# Mutating an antibody Fv against ribosomal protein uL6m

The starting design was an antibody Fv modelled against the strands and adjoining loops of large ribosomal subunit protein uL6m from Marchantia polymorpha.

Target: MEAKFFCFLEIIGVGYKASTNAQGSILYLKLGFSHEIRLQVTPSVRVFCLKPNLICCTGMDHQKVTQFAAIVKSCKPPEVYKGKGIQYRNEIIHKKQGKKK

Starting Fv: VH: EVQLVQSGAEVKKPGSSVKVSCKASGYTFEIYFISWVRQAPGQGLEWMGEILPIIGKTYYAQKFQGRVTITADESTSTAYMELSSLRSEDTAVYYCARTSGGPSSYLDYWGQGTLVTVSS VL: NFMLTQPHSVSESPGKTVTISCTRSSGSIDDDDVQWYQQRPGSAPTTVIYRNNQRPSGVPDRFSGSIDSSSNSASLTISGLKTEDEADYYCQSYDSNVNVTVFGGGTKLTVL

Structure prediction before any mutation:
């Protein structure tokens, strides 16, 4: 899979976690609510949980990647004292045409 | 096939530093965490820290905070662990290991290990 | 921060079943997946169980993992024990609250 854009989200909070189904089509979020939040991943975006608290959204379409990342963040925005919630960590533009490594 | 190949054994004097390398192949190096784990003779596994190369994000075990520096070079697909102010208790085999993607942070591929001997 | 406690050693005869425990000191064993690694003398560890009860390709089905919420522990079970199973075994979890990997102290399995 070639991807041009990477957006990283960190989940801060005791017991807060993210995971995906085997296909990577559904993102599950445990955010301290009475229920687990389930988000259908946009077809043009790929989502990986690198850690239970670190989510990477990636794809070739910058707008689609950032739109999905914003939806994820909106599920639990950071609290006033920079406490529990989902926050952006990094956004990377990475050109892999012909891979130069 | 995923491979992690580490630098060779080292003998160091107390107070010096050691830098162990871990060259990765067979996967996209920059988007997986690489952990460093050591094992003193006859002892268990001790996690030291890890790095995600694409963003340079590191996490360190509190015991090693201030003495360990973990870095990565994307152009060579190589991670490094540097341990400073060496003592005899730092004599150990040092492993690098790749952390699999997904909700579990498990170490799915390991390097062969690098023996570091700190002689008194 | 939590700790994972394992027995120092276990032993059993070939053909029998052995269970190695891994008890979590604080928080729930259900909160973070448990992995198991096998390490033979002179070799790097290899994964035998991940995500509590999953086997990587190539690991025999006589290796199994389980979780017991009531005792706050995980278990690695090896049935049909073979002499080649003699090794050190480590459990592991990730503490996402402080971003550290936690290993158990290890268990030496002797096959007599």
């Amino acid at each position: 899979m070639e991807a041009k854009f990477f957006c990283f989200l960190e989940i801060i909070g005791v017991g807060y976690k993210a995971s995906t189904n085997a296909q990577g089509s559904i993102l599950y979020l445990k955010l301290g609510f009475s229920h687990e939040i389930r988000l259908q991943v946009t077809p043009s975006v790929r989502v990986f949980c690198l850690k239970p608290n670190l989510i990477c959204c990636t794809g070739m379409d910058h707008q689609k990647v950032t739109q999905f990342a914003a939806i994820v963040k909106s599920c639990k925005p950071p609290e006033v004292y920079k406490g529990k919630g989902i926050q952006y960590r990094n956004e990377i533009i990475h050109k892999k045409q012909g891979k130069k490594k | 096939e995923v491979q992690l190949v580490q630098s060779g054994a080292e003998v160091k004097k107390p107070g010096s530093s050691v830098k162990v390398s871990c060259k990765a192949s067979g996967y996209t190096f920059e988007i997986y965490f690489i952990s460093w784990v050591r094992q003193a003779p006859g002892q268990g596994l001790e996690w030291m820290g890890e790095i995600l190369p694409i963003i340079g994000k590191t996490y360190y075990a509190q015991k090693f905070q201030g003495r360990v520096t973990i870095t990565a070079d994307e152009s060579t697909s190589t991670a490094y662990m540097e341990l400073s102010s060496l003592r005899s208790e730092d004599t150990a085999v040092y492993y690098c290991a790749r952390t699999s993607g997904g909700p579990s942070s498990y170490l799915d591929y390991w390097g062969q290990g690098t023996l570091v001997t700190v002689s008194s | 921060n939590f700790m994972l406690t394992q027995p120092h050693s276990v032993s059993e005869s070939p053909g029998k079943t052995v269970t190695i425990s891994c008890t979590r000191s604080s928080g729930s064993i259900d909160d973070d997946d448990v992995q198991w690694y096998q390490q033979r003398p002179g070799s790097a560890p290899t994964t035998v169980i991940y995500r509590n009860n999953q086997r990587p390709s190539g690991v025999p089905d006589r290796f199994s993992g389980s979780i017991d919420s009531s005792s706050n522990s995980a278990s690695l079970t090896i049935s049909g024990l073979k002499t080649e199973d003699e090794a050190d075994y480590y459990c592991q979890s990730y503490d996402s609250n402080v971003n550290v990997t936690v290993f158990g102290g290890g268990t030496k399995l002797t096959v007599l």

Heavy Phe33, heavy Glu50 and light Tyr94 surrounded target Lys51. CDR-H2 covered hydrophobic target residues including Phe6, Phe8 and Leu50, while the light chain made polar contacts with target Lys17 and Asn53. Numbering is sequential along each chain, not an antibody scheme.

All structures were predicted, and every outcome came from comparing computed interfaces, with nothing measured. Each variant was built on the incumbent, the best design so far.

## Heavy I55L/K57L

With heavy I55L/K57L, the Fv plausibly bound better, and it became the incumbent. Lys57 had made no stable contact, whereas Leu57 packed against target Arg89. Leu55 kept target Phe8 and Asn90 but lost Ile92. Replacing a positive charge near an arginine with packing may have helped, though neither mutation was tested alone.

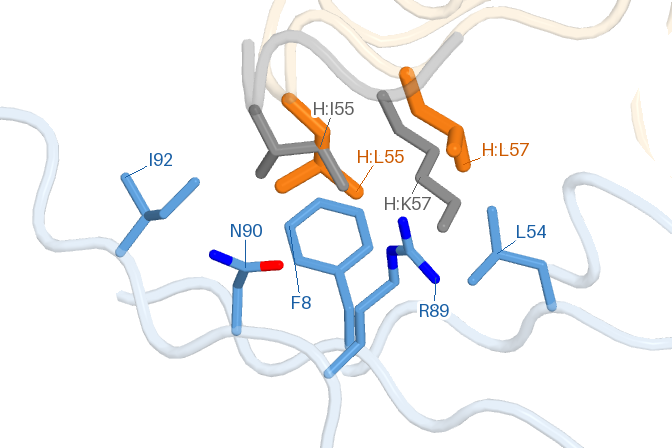
Heavy I55L/K57L near target Phe8, Arg89 and Asn90, with old side chains gray, new ones orange and target residues blue. Each close-up shows one of several predicted models, with close polar atoms joined by dashes; some don't hold up in repeat predictions, and the text doesn't count them.

## Heavy E50R/S100T, light Y94N

Heavy E50R/S100T with light Y94N gave a far looser predicted binder than the incumbent. It could not be placed reliably, so its contacts are unknown. Glu50 had formed a salt bridge with target Lys51, and Tyr94 had packed on Lys51 and Pro52. Reversing that charge while removing the ring probably disrupted the site.

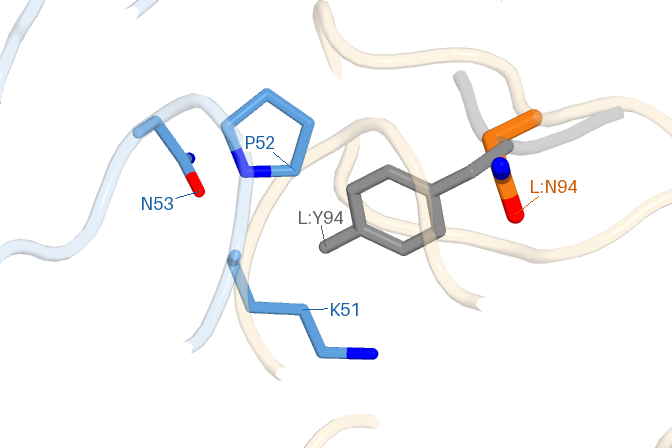
Light Y94N, overlaid on the earlier pose, with target Lys51, Pro52 and Asn53.

## Heavy P103M

For heavy P103M, expected binding was about level with the incumbent's, so proline stayed. Methionine traded packing on target Ser19 for Thr20, Asn21 and Ala22, and heavy Glu74 and Ser105 gained polar contacts. The extra contacts brought no evident benefit.

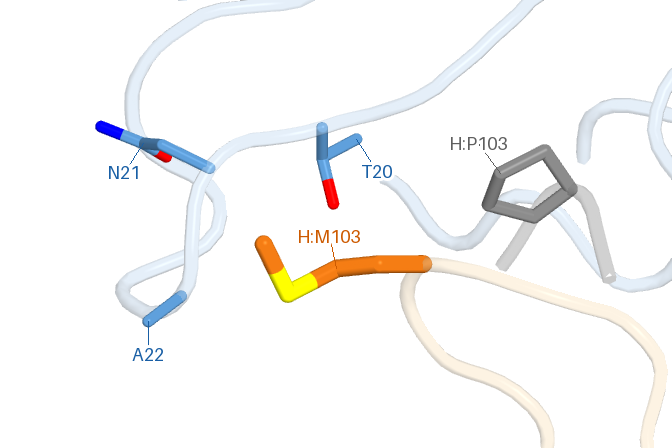
Heavy P103M with target Thr20, Asn21 and Ala22, the old binder overlaid on the new pose.

## Heavy G101Q

The predicted outcome for heavy G101Q was a gain, and it was kept. Glycine had only grazed target Cys49, while glutamine lay against Phe48 and Leu50, presumably covering hydrophobic surface with its methylenes. Contacts also shifted elsewhere, with heavy Ile54 and Glu74 reaching target Lys95.

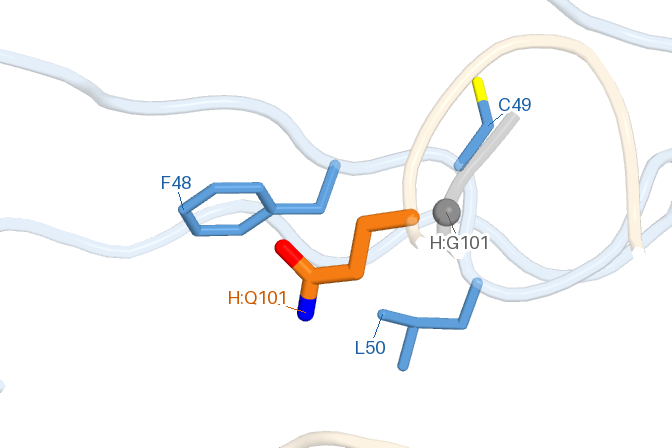
Heavy G101Q with target Phe48, Cys49 and Leu50.

## Heavy P103S

The heavy P103S complex was modelled as about as tight as the incumbent, which stayed. Both residues merely brushed target Ser19. Heavy Gly102 gained a backbone hydrogen bond to target Cys49, while the Lys95 contacts lapsed. As with methionine, this side chain seemed to matter little.

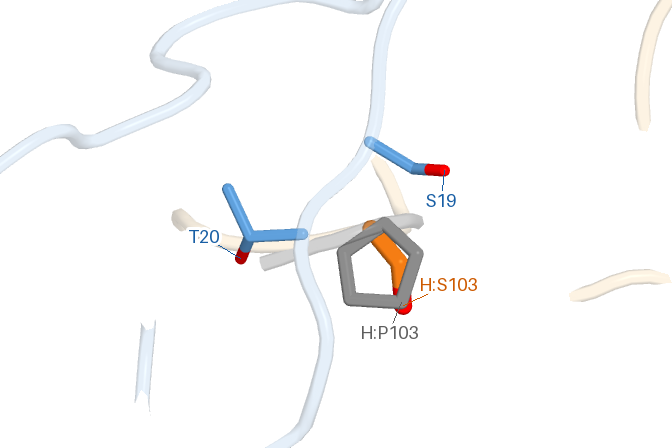
Heavy P103S with target Ser19 and Thr20.

## Heavy L57D, light D32H

With heavy L57D and light D32H, the Fv was predicted to bind far worse, and both were dropped. Asp57 turned packing on target Arg89 into a salt bridge, but His32 gave up the bridge to target Lys17 and rested on Pro52. Either mutation could be responsible; salt bridges were apparently not interchangeable.

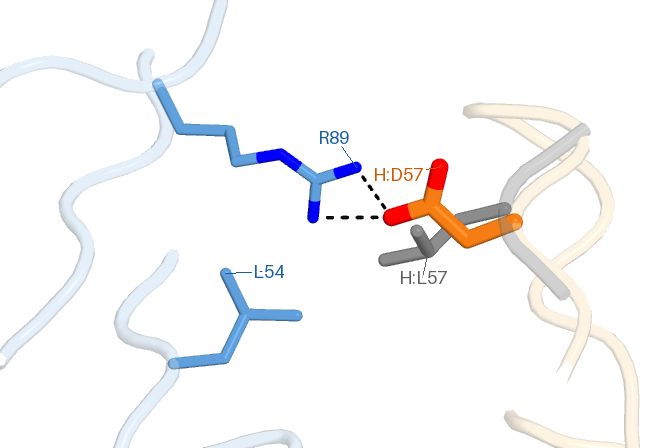
Heavy L57D with target Leu54 and Arg89.

## Heavy F33Y, light N99L

Heavy F33Y with light N99L made a far looser computed binder and was discarded. Tyr33 kept the packing on target Leu50, Lys51 and Leu54. Leucine could not reproduce Asn99's hydrogen bond to target Asn53, and light Ser96 lost its own bond there. That points to the polar losses, although the added hydroxyl may also have cost something.

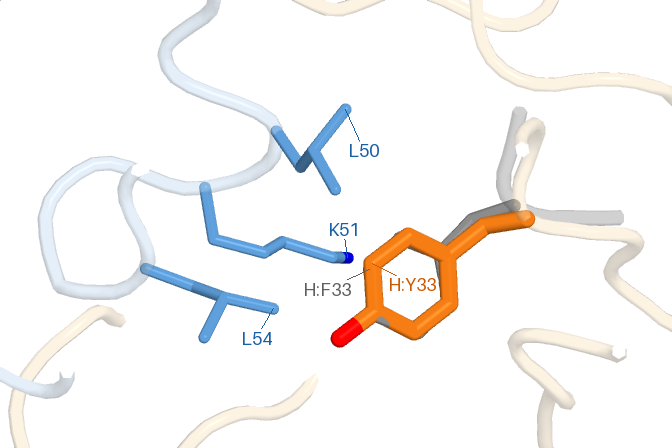
Heavy F33Y with target Leu50, Lys51 and Leu54.

## Heavy L57I/Q101E, light Y94W

For heavy L57I/Q101E with light Y94W, expected binding was far weaker, so the incumbent stood. Ile57 and Trp94 retained their predecessors' partners. Glu101 left target Phe48 and Leu50 for a salt bridge with Arg46. Uncovering that patch is one plausible cause, but a branched or bulkier residue can also fit poorly while touching the same neighbours.

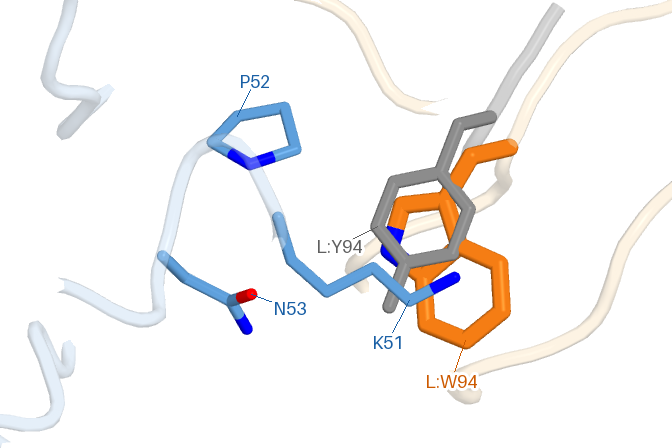
Light Y94W with target Lys51, Pro52 and Asn53.

## Heavy I31L/Y106T, light D30E

Heavy I31L/Y106T with light D30E came out as a predicted gain and became the incumbent. Leu31 packed on target Phe6 as isoleucine had, and the other two positions made no lasting contact before or after. Small gains and losses occurred elsewhere, and the contacts do not clearly explain the result.

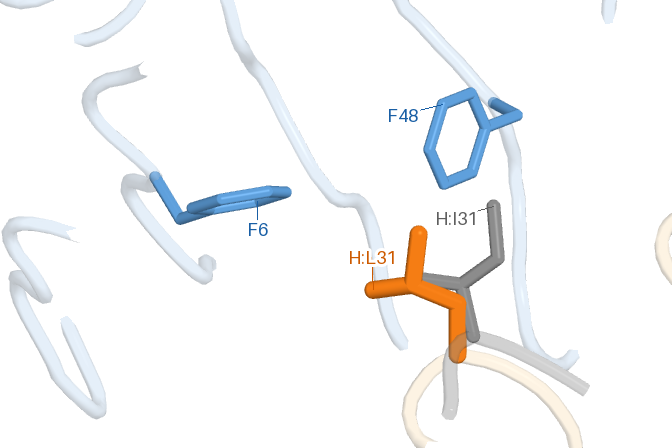
Heavy I31L with target Phe6 and Phe48.

## Light S96Y/N97E/N99H

The light S96Y/N97E/N99H complex was modelled as less tight and was set aside. Tyr96 kept the backbone bond to target Asn53 and added packing on Pro52, but lost serine's hydrogen bond to Lys17. Glu97 stayed on target Val14, and His99 lost the bond to Asn53. Added bulk seemingly did not repay the missing hydrogen bonds.

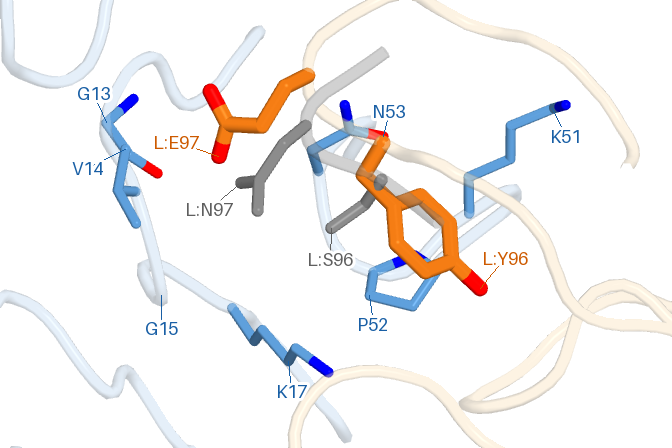
Light S96Y/N97E with target Val14, Lys17, Pro52 and Asn53.

## Heavy L55S, light D31W/S96R

With heavy L55S and light D31W/S96R, predicted binding was far worse, and none was kept. No dependable pose emerged. Serine probably sacrificed Leu55's packing on target Phe8 and Asn90, while the light mutations put bulk and positive charge where Asp31 and Ser96 had hydrogen-bonded to target Lys17.

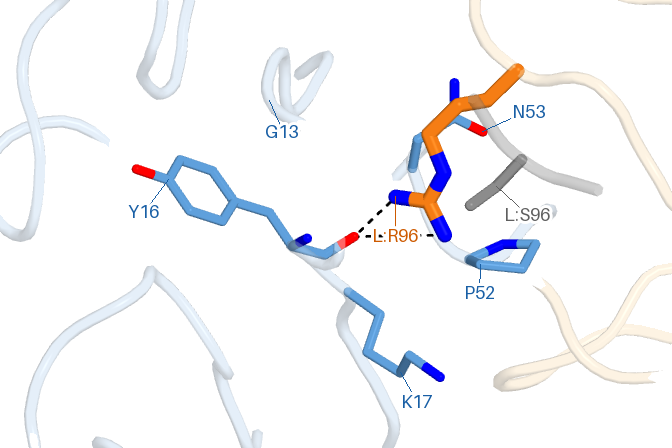
Light S96R with target Lys17, Pro52 and Asn53.

## Heavy E30D/L55Y/S100T

Heavy E30D/L55Y/S100T gave a far looser predicted binder and was rejected. Asp30 gained a salt bridge to target Lys95, and position 100 remained marginal. Tyr55 left target Phe8 for Arg89 and Ile93 while keeping Asn90, and heavy Ile54 and Leu57 lost target Ile92 and Arg89, respectively. The larger ring may have unsettled CDR-H2.

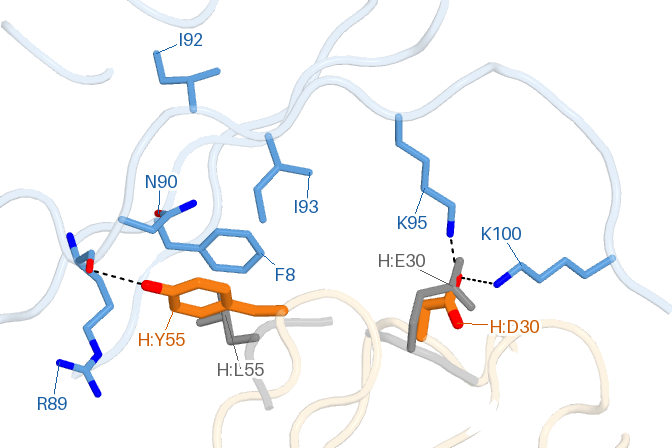
Heavy E30D/L55Y with target Phe8, Arg89, Asn90, Ile93 and Lys95.

## Heavy E30T/I54L, light D32N

For heavy E30T/I54L with light D32N, expected binding was far weaker, leaving the incumbent in place. Thr30 sat clear of the target, Leu54 lost target Ile92, and Asn32 lost the salt bridge to target Lys17. Light Asp33 picked up that lysine, but packing thinned in both chains. This second setback involving Asp32 suggested its charge mattered, without isolating it.

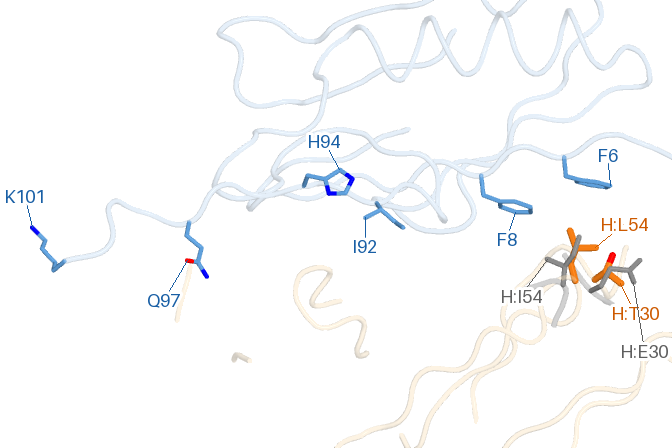
Heavy E30T/I54L with target Phe6, Phe8, Ile92 and His94.

## Heavy T99V/P103S/S105W

The computed outcome for heavy T99V/P103S/S105W was a gain, and all three were carried forward. Ser105 had only skimmed the surface. Trp105 packed on target Ser19, Cys49, Lys51 and Pro52 and hydrogen-bonded to the Cys49 backbone, while heavy Gly102 gained a backbone bond to target Thr20. Val99 and Ser103 made little contact, so tryptophan is the likeliest contributor, though it was not tested alone.

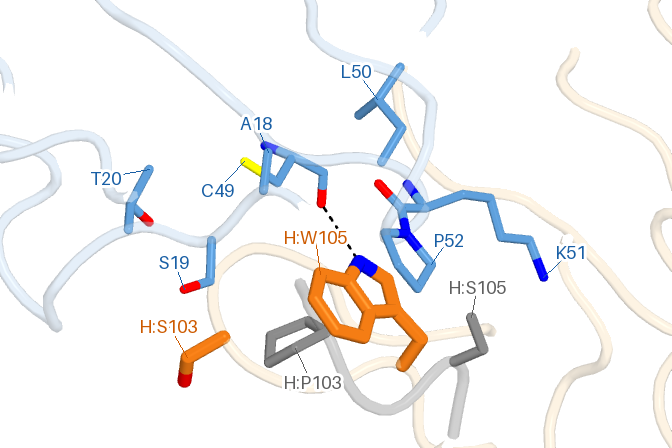
Heavy P103S/S105W with target Ser19, Thr20, Cys49, Lys51 and Pro52.

## Heavy E50Q/Q101L, light Y94E

The complex carrying heavy E50Q/Q101L and light Y94E was modelled as less tight and was not kept. Leu101 still covered target Phe48 and Leu50. Gln50 reduced its salt bridge with target Lys51 to a hydrogen bond; Glu94 supplied a new bridge but lost Pro52. Light Asp32 also let go of target Lys17. Relocating the acid looked like a poor trade.

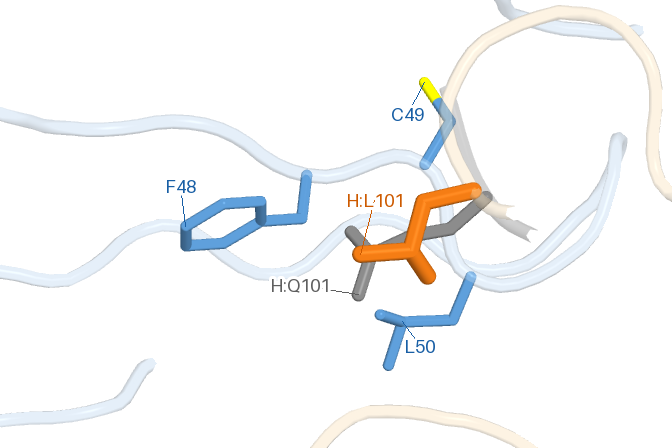
Heavy Q101L with target Phe48, Cys49 and Leu50.

## Light Y94I

With light Y94I, the Fv was predicted to bind worse, so tyrosine stayed. Isoleucine lost the packing on target Lys51 and Pro52. As a lone mutation, it suggested that hydrophobicity was not enough without the ring's reach.

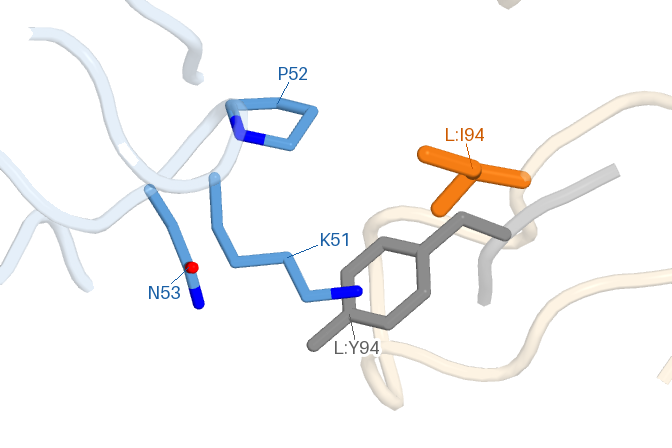
Light Y94I with target Lys51, Pro52 and Asn53.

## The resulting design and what the predictions favor

The overall best design carried heavy I31L/I55L/K57L/T99V/G101Q/P103S/S105W/Y106T and light D30E, and was predicted to bind far better than the start.

Final Fv: VH: EVQLVQSGAEVKKPGSSVKVSCKASGYTFELYFISWVRQAPGQGLEWMGEILPILGLTYYAQKFQGRVTITADESTSTAYMELSSLRSEDTAVYYCARVSQGSSWTLDYWGQGTLVTVSS VL: NFMLTQPHSVSESPGKTVTISCTRSSGSIEDDDVQWYQQRPGSAPTTVIYRNNQRPSGVPDRFSGSIDSSSNSASLTISGLKTEDEADYYCQSYDSNVNVTVFGGGTKLTVL

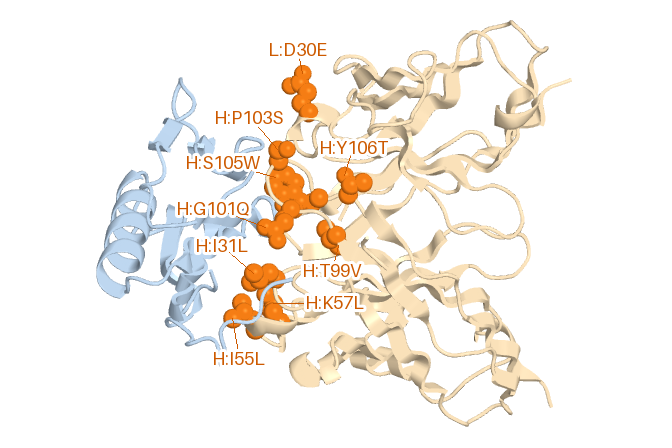
The final complex, with the target pale blue, the binder pale orange and mutated side chains as orange spheres.

The predictions favored surrounding target Lys51 with an acid at heavy 50 and aromatics at heavy 33, heavy 105 and light 94. They favored aliphatic residues at heavy 31, 54 and 55 over target Phe6 and Phe8, leucine at heavy 57 against Arg89, and an uncharged side chain such as glutamine at heavy 101 across Phe48 and Leu50. On the polar side, they favored light Asp32 at target Lys17, and light Ser96 and Asn99 at Asn53. Heavy 103 tolerated change.

The changes to avoid, mostly inferred from combined mutations, were removing the acids facing the two lysines, adding positive charge beside them, enlarging heavy 55 or light 96, and replacing light Tyr94 or Asn99. A new salt bridge did not rescue variants that gave up these established contacts.